Q: What is the starting design, and how does it sit on the target?

A: It is a 64-residue helical minibinder against a Streptomyces NUDIX hydrolase. All structures and binding outcomes here are computed, not measured.

Target: MDTDVRTRVSAYAIAVDDDRLLLARLSAASPVFAPGLWHLPGGGIDPGEQPVEALARELREETGLELSAARLPDARSYGARRHGVSWHLTALFYAVDLPRGAPVVTETDGSTDAAVWVPLADLRTSTLSPAAADAVRMLGSRSGHHE

Starting binder: SDEKKQELLKEMQKAAEEGNEEEFHYVLGDLTQLLQQSNDPEDIEIFKKVQKLVREFVAKEEAQ

This is the structural model for those sequences.
């Protein structure tokens, strides 16, 4: 099948406040990564959008929070196979400033069914999407050379 | 086209070398518009170059 391989570019938020990371739980509607994993807020970049514009839109939909600042620390690629499709996902990671507040998922049938600030000490790699796991590693790497 | 993707990669690299933050992000945006939902295996190699350029750009910003 000549349409078995698809690529996608997504923008994701790394938002840290008071040693908590903002995470979004993937619903059954997730196209690339498995439902139930904790992922970063964000999503695909629509035609005509710049990456930060897409990120702002997705943050409103998934968390109800307004993006105020973003800095691009990294980009990474991931492979996944789901429902007979081989995906190549390029993730643009943005370290972001968001207002403190309880996140509210505003979409009803989207790929995200919960958004929560999770203490970094409570994170378990086995429950994270590959992209979220890498974001946690980026946070540890930036905090120093202790290891 | 492949030619356009390569031109954008060169522009992105130049912006990173010059520390031109606005141009770097603008060109990245243009490149992502060409690459999204592609089924061309060559685009995987282009994304690897993007990753390298982003990391180089970050390294220059942190050196300031």
């Amino acid at each position: 099948m000549d349409t078995d391989v698809r690529t996608r570019v997504s923008a994701y938020a790394i938002a840290v406040d008071d040693d908590r990371l903002l995470l979004a739980r993937l619903s059954a509607a997730s196209p690339v990564f498995a439902p139930g994993l904790w992922h970063l807020p964000g999503g695909g970049i629509d035609p005509g959008e710049q990456p930060v514009e897409a990120l702002a839109r997705e943050l409103r939909e998934e968390t109800g929070l307004e993006l105020s600042a973003a800095r691009l620390p990294d980009a990474r690629s991931y492979g996944a196979r789901r429902h007979g499709v081989s995906w190549h996902l390029t993730a643009l990671f943005y370290a972001v400033d968001l207002p403190r507040g309880a996140p509210v998922v505003t979409e009803t049938d989207g790929s995200t069914d919960a958004a929560v600030w999770v203490p970094l000490a409570d994170l378990r790699t086995s429950t994270l999407s590959p992209a979220a796991a890498d974001a946690v590693r980026m946070l540890g790497s930036r905090s120093g050379h202790h290891e | 086209s492949d030619e356009k993707k390569q031109e954008l990669l060169k522009e992105m690299q130049k912006a990173a070398e010059e520390g031109n933050e606005e141009e770097f992000h603008y060109v990245l945006g243009d490149l992502t518009q060409l690459l999204q939902q592609s089924n061309d295996p060559e685009d995987i190699e282009i994304f690897k170059k993007v990753q390298k350029l982003v990391r180089e750009f970050v390294a220059k910003e942190e050196a300031q």

The binder's second helix lies against the target's Val9, Leu72, Leu92 and the loop from Asp46 to Glu49. The binder's following loop hydrogen-bonds to target Thr7, and its third helix runs past target His88, Thr90 and Leu72 to Arg76.

Q: In the first round, how does glutamate in place of the binder's Gln51 look for binding?

A: Unremarkable, with predicted binding about unchanged. Gln51 hydrogen-bonds to the backbone of target Ala75. Glutamate keeps the packing on Ala75, adds Arg76 and hydrogen-bonds to Ser77 instead, apparently an even trade. Gln51 stays.

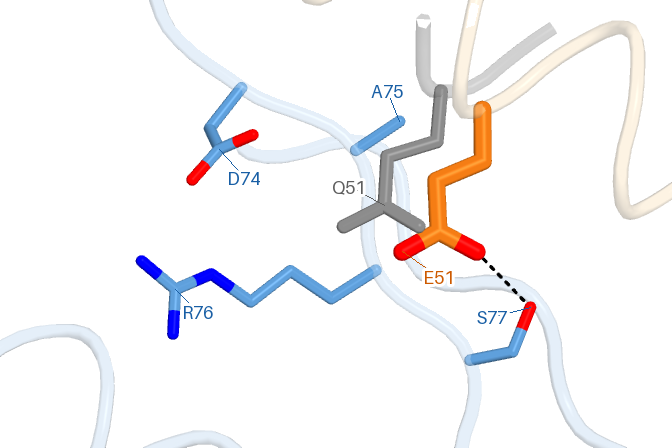
Glutamate in place of Gln51 near target Asp74 to Ser77, with the old side chain gray, the new one orange and target residues blue. Only one of the repeated predictions is pictured each time, with dashes for its possible hydrogen bonds; some don't hold up in repeat predictions, and the text doesn't count them.

Q: Does alanine in place of Val58 leave binding intact?

A: Yes, and it improves predicted binding. Both residues pack from the third helix onto target Pro73, so the contacts don't explain the gain, though a smaller side chain may fit more easily. This becomes the best design so far.

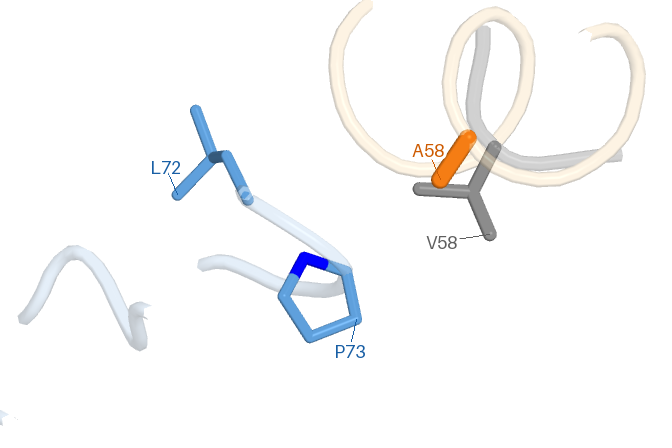
Alanine in place of Val58, with target Leu72 and Pro73.

Q: Do leucine in place of Gln36, leucine in place of Phe47 and isoleucine in place of Val54 represent an improvement?

A: Yes, a large predicted improvement. In the binder's loop, Leu36 trades glutamine's hydrogen bonds to the target backbone for packing on Val9, Ile45 and Pro47, a hydrophobic patch that should suit it. Leu47 keeps target Thr90, leaves Val9 and His88, and reaches Thr7. Ile54 keeps valine's contacts with target Leu72, Asp74 and Ala75. The binder's Gln37 and Ser38 also gain backbone hydrogen bonds to Thr7. No single mutation can take the credit, and all three join the best design so far.

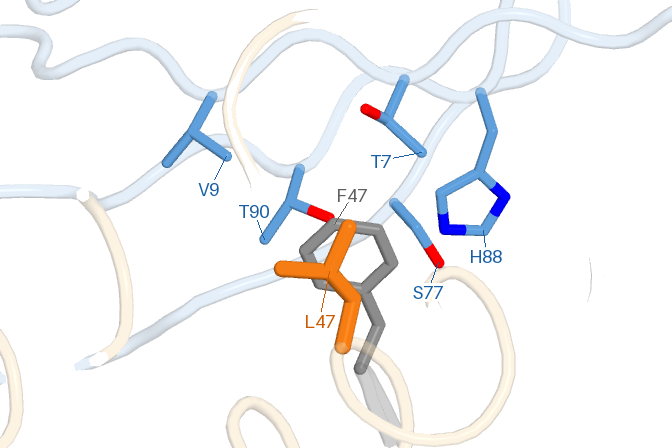
Leucine in place of Phe47, with target Thr7, Val9, His88 and Thr90.

Q: How do valine in place of Thr32, methionine in place of Gln33 and aspartate in place of Ile54 look?

A: Very poor; predicted binding deteriorates sharply, with no reliable bound arrangement. Methionine cannot reproduce Gln33's hydrogen bonds to the target loop, and aspartate brings a negative charge near target Asp74. Either could matter, as could altering Thr32's packing on target Val9 and Ile45. None is kept.

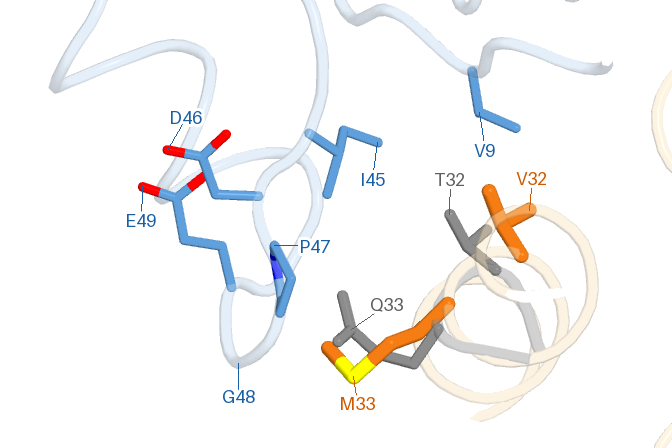
Methionine in place of Gln33 and valine in place of Thr32, laid onto the earlier pose beside target Val9 and Ile45 to Glu49.

Q: Do isoleucine in place of Thr32, tyrosine in place of Ser38 and aspartate in place of Gln51 leave binding intact?

A: No, they severely impair predicted binding and are dropped. Ile32 keeps threonine's contacts, and Asp51 holds target Ala75 and Ser77 but loses Arg76. Tyr38 loses serine's hold on target Thr7, as do the binder's Leu35 and Gln37. A disturbed loop is a plausible cause, though no mutation is isolated.

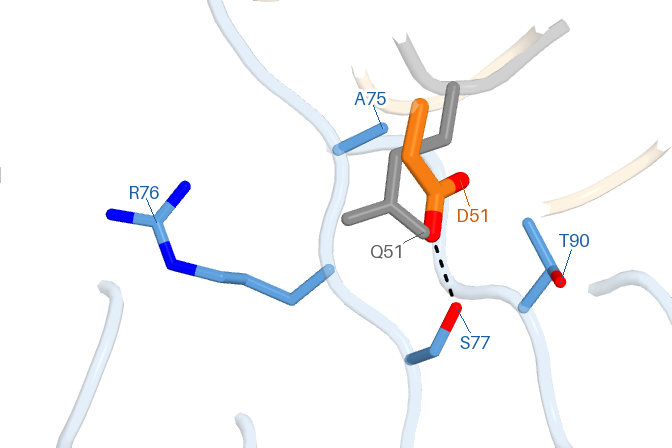
Aspartate in place of Gln51, with target Ala75, Arg76 and Ser77.

Q: Is isoleucine in place of Glu61 an improvement?

A: No; predicted binding is neither better nor worse. Neither side chain makes lasting contact with the target from this spot late in the third helix. Glu61 remains.

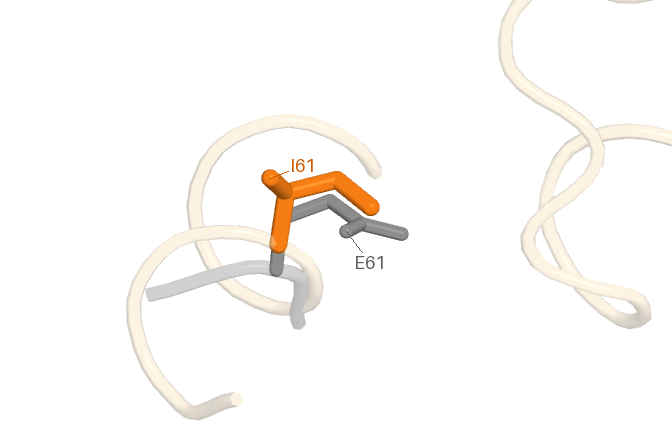
Isoleucine in place of Glu61, with no target residue close enough to draw.

Q: How does phenylalanine in place of Leu36 look?

A: Modelled binding is much the same. The ring keeps target Pro47 but loses Val9 and Ile45, and the binder's Leu47 slips off target Thr90. The contacts don't explain why this costs so little. Leucine is retained.

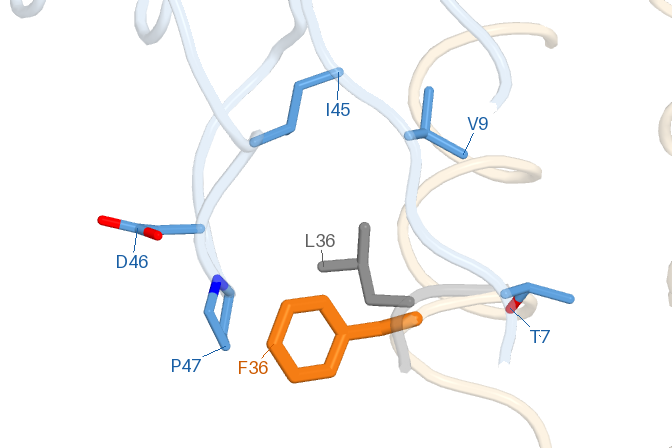
Phenylalanine in place of Leu36, with target Val9, Ile45 and Pro47.

Q: Does phenylalanine in place of Arg55 leave binding intact?

A: No, predicted binding is badly impaired. Arg55 forms a salt bridge with target Asp74, while phenylalanine finds no stable partner. The bridge seems to outweigh any repulsion from nearby target Arg76, and arginine stays.

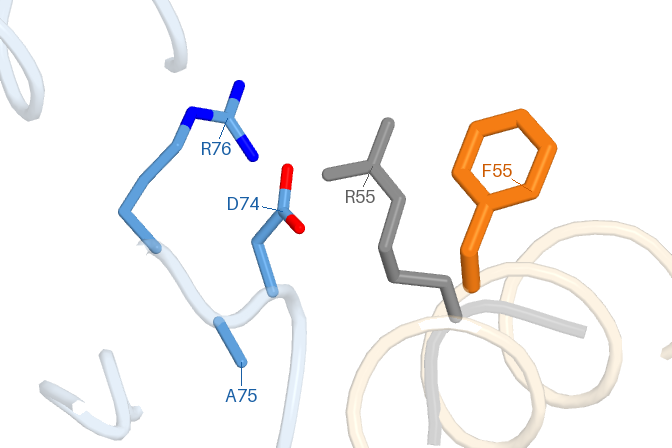
Phenylalanine in place of Arg55, with target Asp74, Ala75 and Arg76.

Q: Does aspartate in place of Leu28 improve binding?

A: No, it is a major predicted regression, leaving no dependable docking. Leu28, in the second helix, only grazes target Leu72, Leu92 and Tyr94. A charge is probably costly in such greasy surroundings, and might also unsettle the binder's fold. It is rejected.

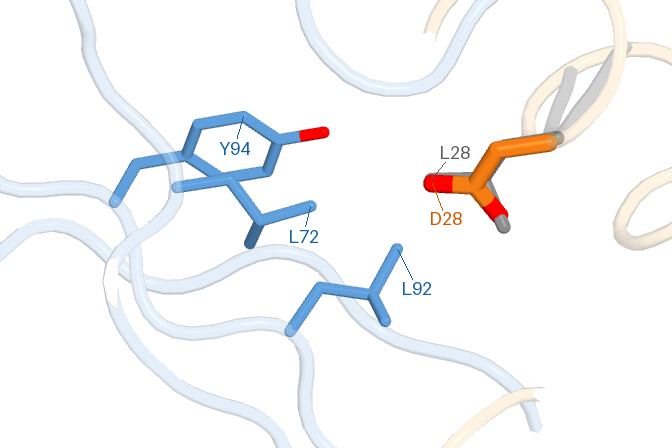
Aspartate in place of Leu28, laid onto the earlier pose beside target Leu72, Leu92 and Tyr94.

Q: How does serine in place of Ile54 look?

A: Very poor; predicted binding falls steeply, and the binder's placement becomes uncertain. Small, polar serine presumably cannot fill the space isoleucine occupies against target Leu72, Asp74 and Ala75. Ile54 stays.

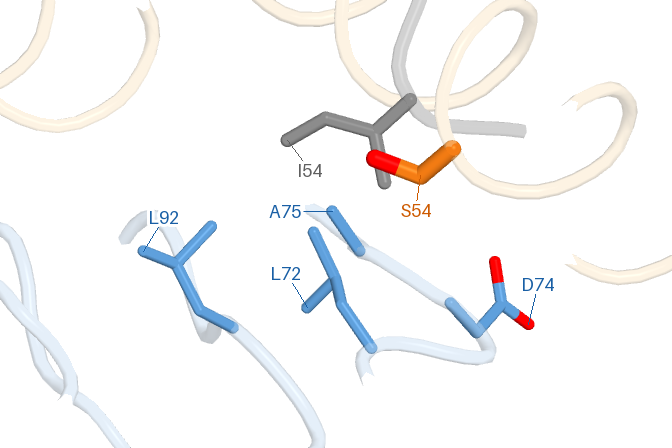
Serine in place of Ile54, with target Leu72, Asp74, Ala75 and Leu92.

Q: Does binding survive serine in place of Gly29, tryptophan in place of Leu47 and glutamate in place of Lys48?

A: No, it is predicted to suffer heavily, and the set is discarded. Ser29 brushes target Gln50 and Pro51 as glycine does, and Glu48 loses lysine's faint contact with target His88. Trp47 keeps target Thr90 but swaps Thr7 for Val9, while the binder's Leu35 and Gln37 lose hydrogen bonds to Thr7. The bulky ring may displace the loop, but the blame cannot be separated.

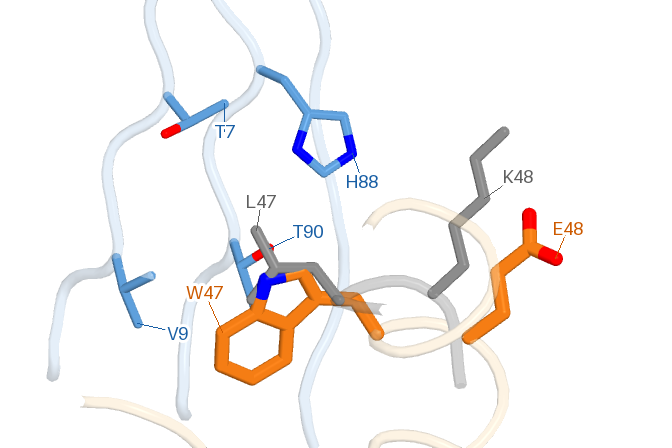
Tryptophan in place of Leu47 and glutamate in place of Lys48, with target Thr7, Val9, His88 and Thr90.

Q: Is arginine in place of Gln51 an improvement?

A: No, a predicted regression. Arginine gains a salt bridge with target Asp74 and a hydrogen bond to Ala75's backbone, but sits near positive Arg76 and loses the Ser77 bond that glutamine makes in the best design so far. The binder's Leu35 and Gln37 also release target Thr7. These costs seem to exceed the gains, so Gln51 remains.

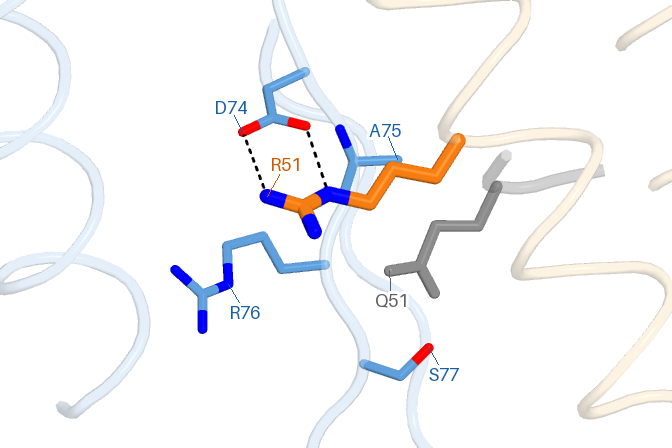
Arginine in place of Gln51, with target Asp74 to Ser77.

Q: How does leucine in place of Ile54 look?

A: Very poor; modelled binding deteriorates greatly. Leucine keeps target Ala75 but trades Leu72 and Asp74 for Pro73. The binder's Phe24 and Phe57 now meet Leu72, while its Leu35 and Gln37 lose Thr7. The different branching may shift the whole binder, suggesting that shape matters as well as hydrophobicity. Isoleucine is kept.

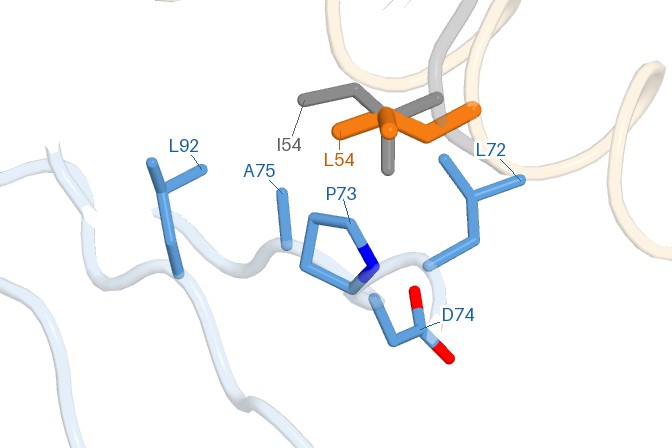
Leucine in place of Ile54, with target Leu72 to Ala75.

Q: Does asparagine in place of Gln33 leave binding intact?

A: Yes, essentially untouched in the prediction. The shorter amide still hydrogen-bonds to the backbone of target Gly48 and Glu49, which may suffice, although the Asp46 bond and the packing on Pro47 and Gly48 go. Gln33 stays.

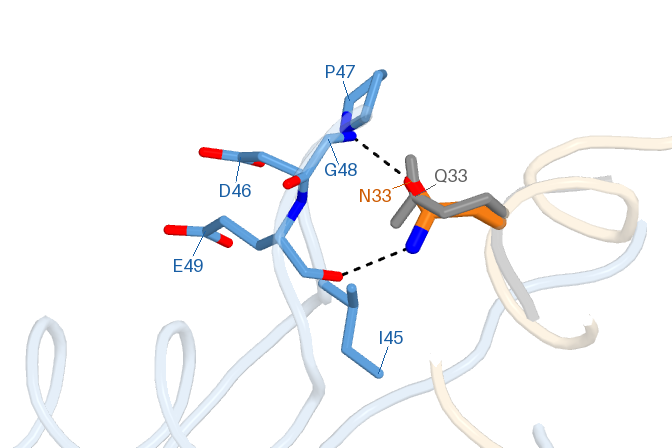
Asparagine in place of Gln33, with target Asp46 to Glu49.

Q: Do tyrosine in place of Leu28, methionine in place of Leu47 and phenylalanine in place of Ala58 improve binding?

A: No, predicted binding is far worse, with no trustworthy complex. Rings at binder positions 28 and 58 could crowd target Leu72 and Pro73, and methionine might alter the packing on target Thr7 and Thr90. The cause is unresolved, and none is carried forward.

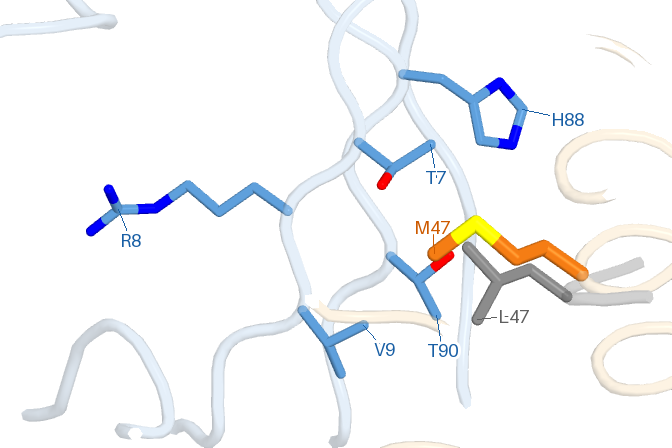
Methionine in place of Leu47, with target Thr7, Val9, His88 and Thr90.

Q: How does methionine in place of Leu35 look?

A: Poor; predicted binding deteriorates. Leu35 ends the second helix and hydrogen-bonds to target Thr7 through its backbone. With methionine that bond goes, the binder's Gln37 loosens from Thr7, and its Leu36 leaves target Val9 and Ile45. Leucine's side chain may help position the loop, and it stays.

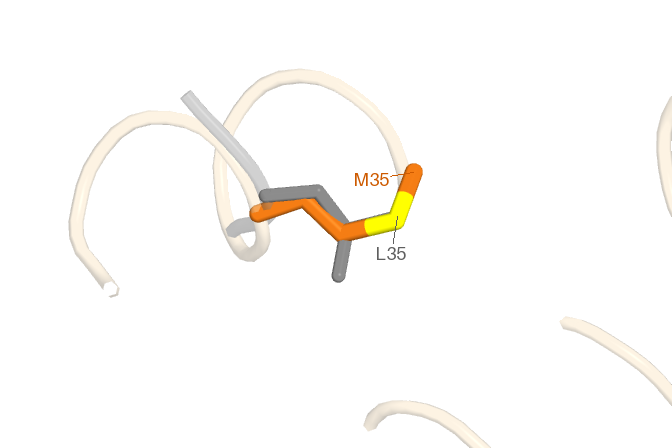
Methionine in place of Leu35, with no target residue close enough to draw.

Q: Does asparagine in place of Ile54 leave binding intact?

A: No, predicted binding drops drastically, and no convincing pose emerges. Asparagine is nearer isoleucine's size than serine is, but its polar amide probably suits target Leu72 and Ala75 poorly. It is not adopted.

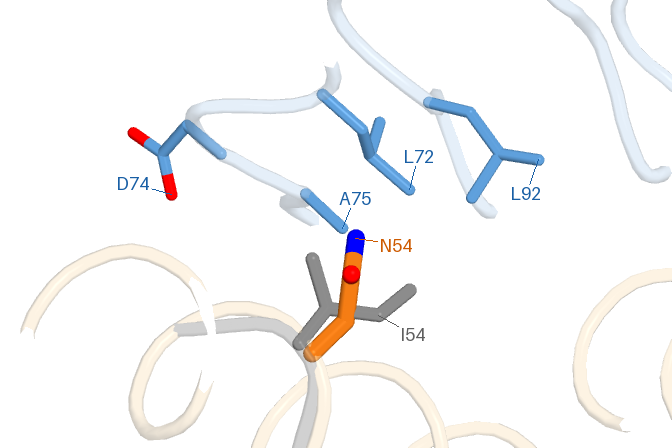
Asparagine in place of Ile54, laid onto the earlier pose beside target Leu72, Asp74 and Ala75.

Q: Are leucine in place of Tyr26, serine in place of Asn39 and tyrosine in place of Ala58 an improvement?

A: No, a large predicted regression. Leu26 skims target Gln50 as tyrosine does, and Ser39 loses asparagine's hydrogen bond to target Arg6. Tyr58 adds target Leu72 to Pro73, and the binder's Glu61 pairs with target Arg71, but its loop loses contacts with target Thr7 and Val9. Gains at one end may pry the other loose, though no single mutation can be blamed. All are dropped.

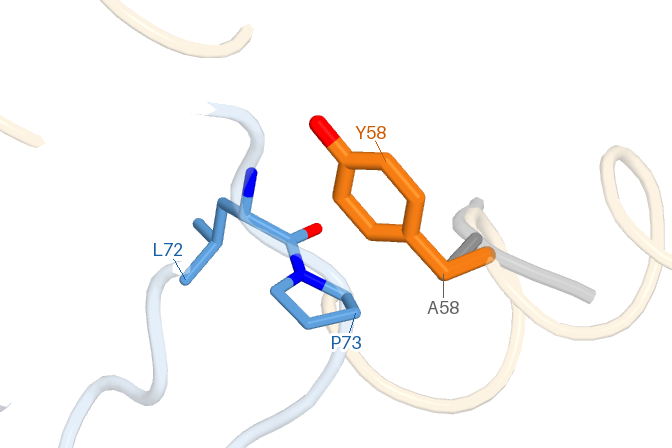
Tyrosine in place of Ala58, with target Leu72 and Pro73.

Q: Which design is best overall?

A: The one from the third round, carrying Leu36, Leu47, Ile54 and Ala58. It has a confidently modelled interface and is predicted to bind far better than the start.

Final binder: SDEKKQELLKEMQKAAEEGNEEEFHYVLGDLTQLLLQSNDPEDIEILKKVQKLIREFAAKEEAQ

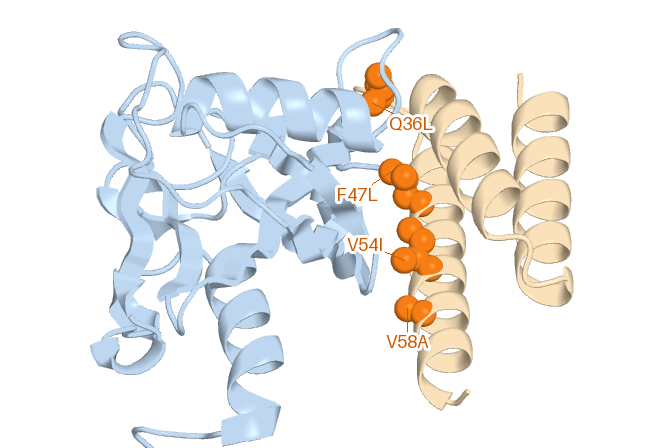
The final complex, with the target pale blue, the binder pale orange and the side chains that differ from the start as orange spheres.

Q: What does this target want from a binder?

A: The predictions favor a grip at both ends. At one, the backbone of binder residues 35, 37 and 38 hydrogen-bonds to target Thr7, supported by Leu35, with Leu47 packing alongside. Nearby, leucine or phenylalanine at binder position 36 meets target Pro47, and an amide at 33 bonds to the backbone of target Gly48 and Glu49.

At the other, they favor binder Ile54 against target Leu72 and Ala75, Arg55 paired with target Asp74, small Ala58 on target Pro73, and glutamine or glutamate at 51.

They argue against polar residues or even leucine at binder position 54, aspartate at 28, arginine at 51 and losing the salt bridge at 55. Large rings at 58 are suspect, though seen only in combinations. New contacts appear to be of little use when the hold on target Thr7 loosens.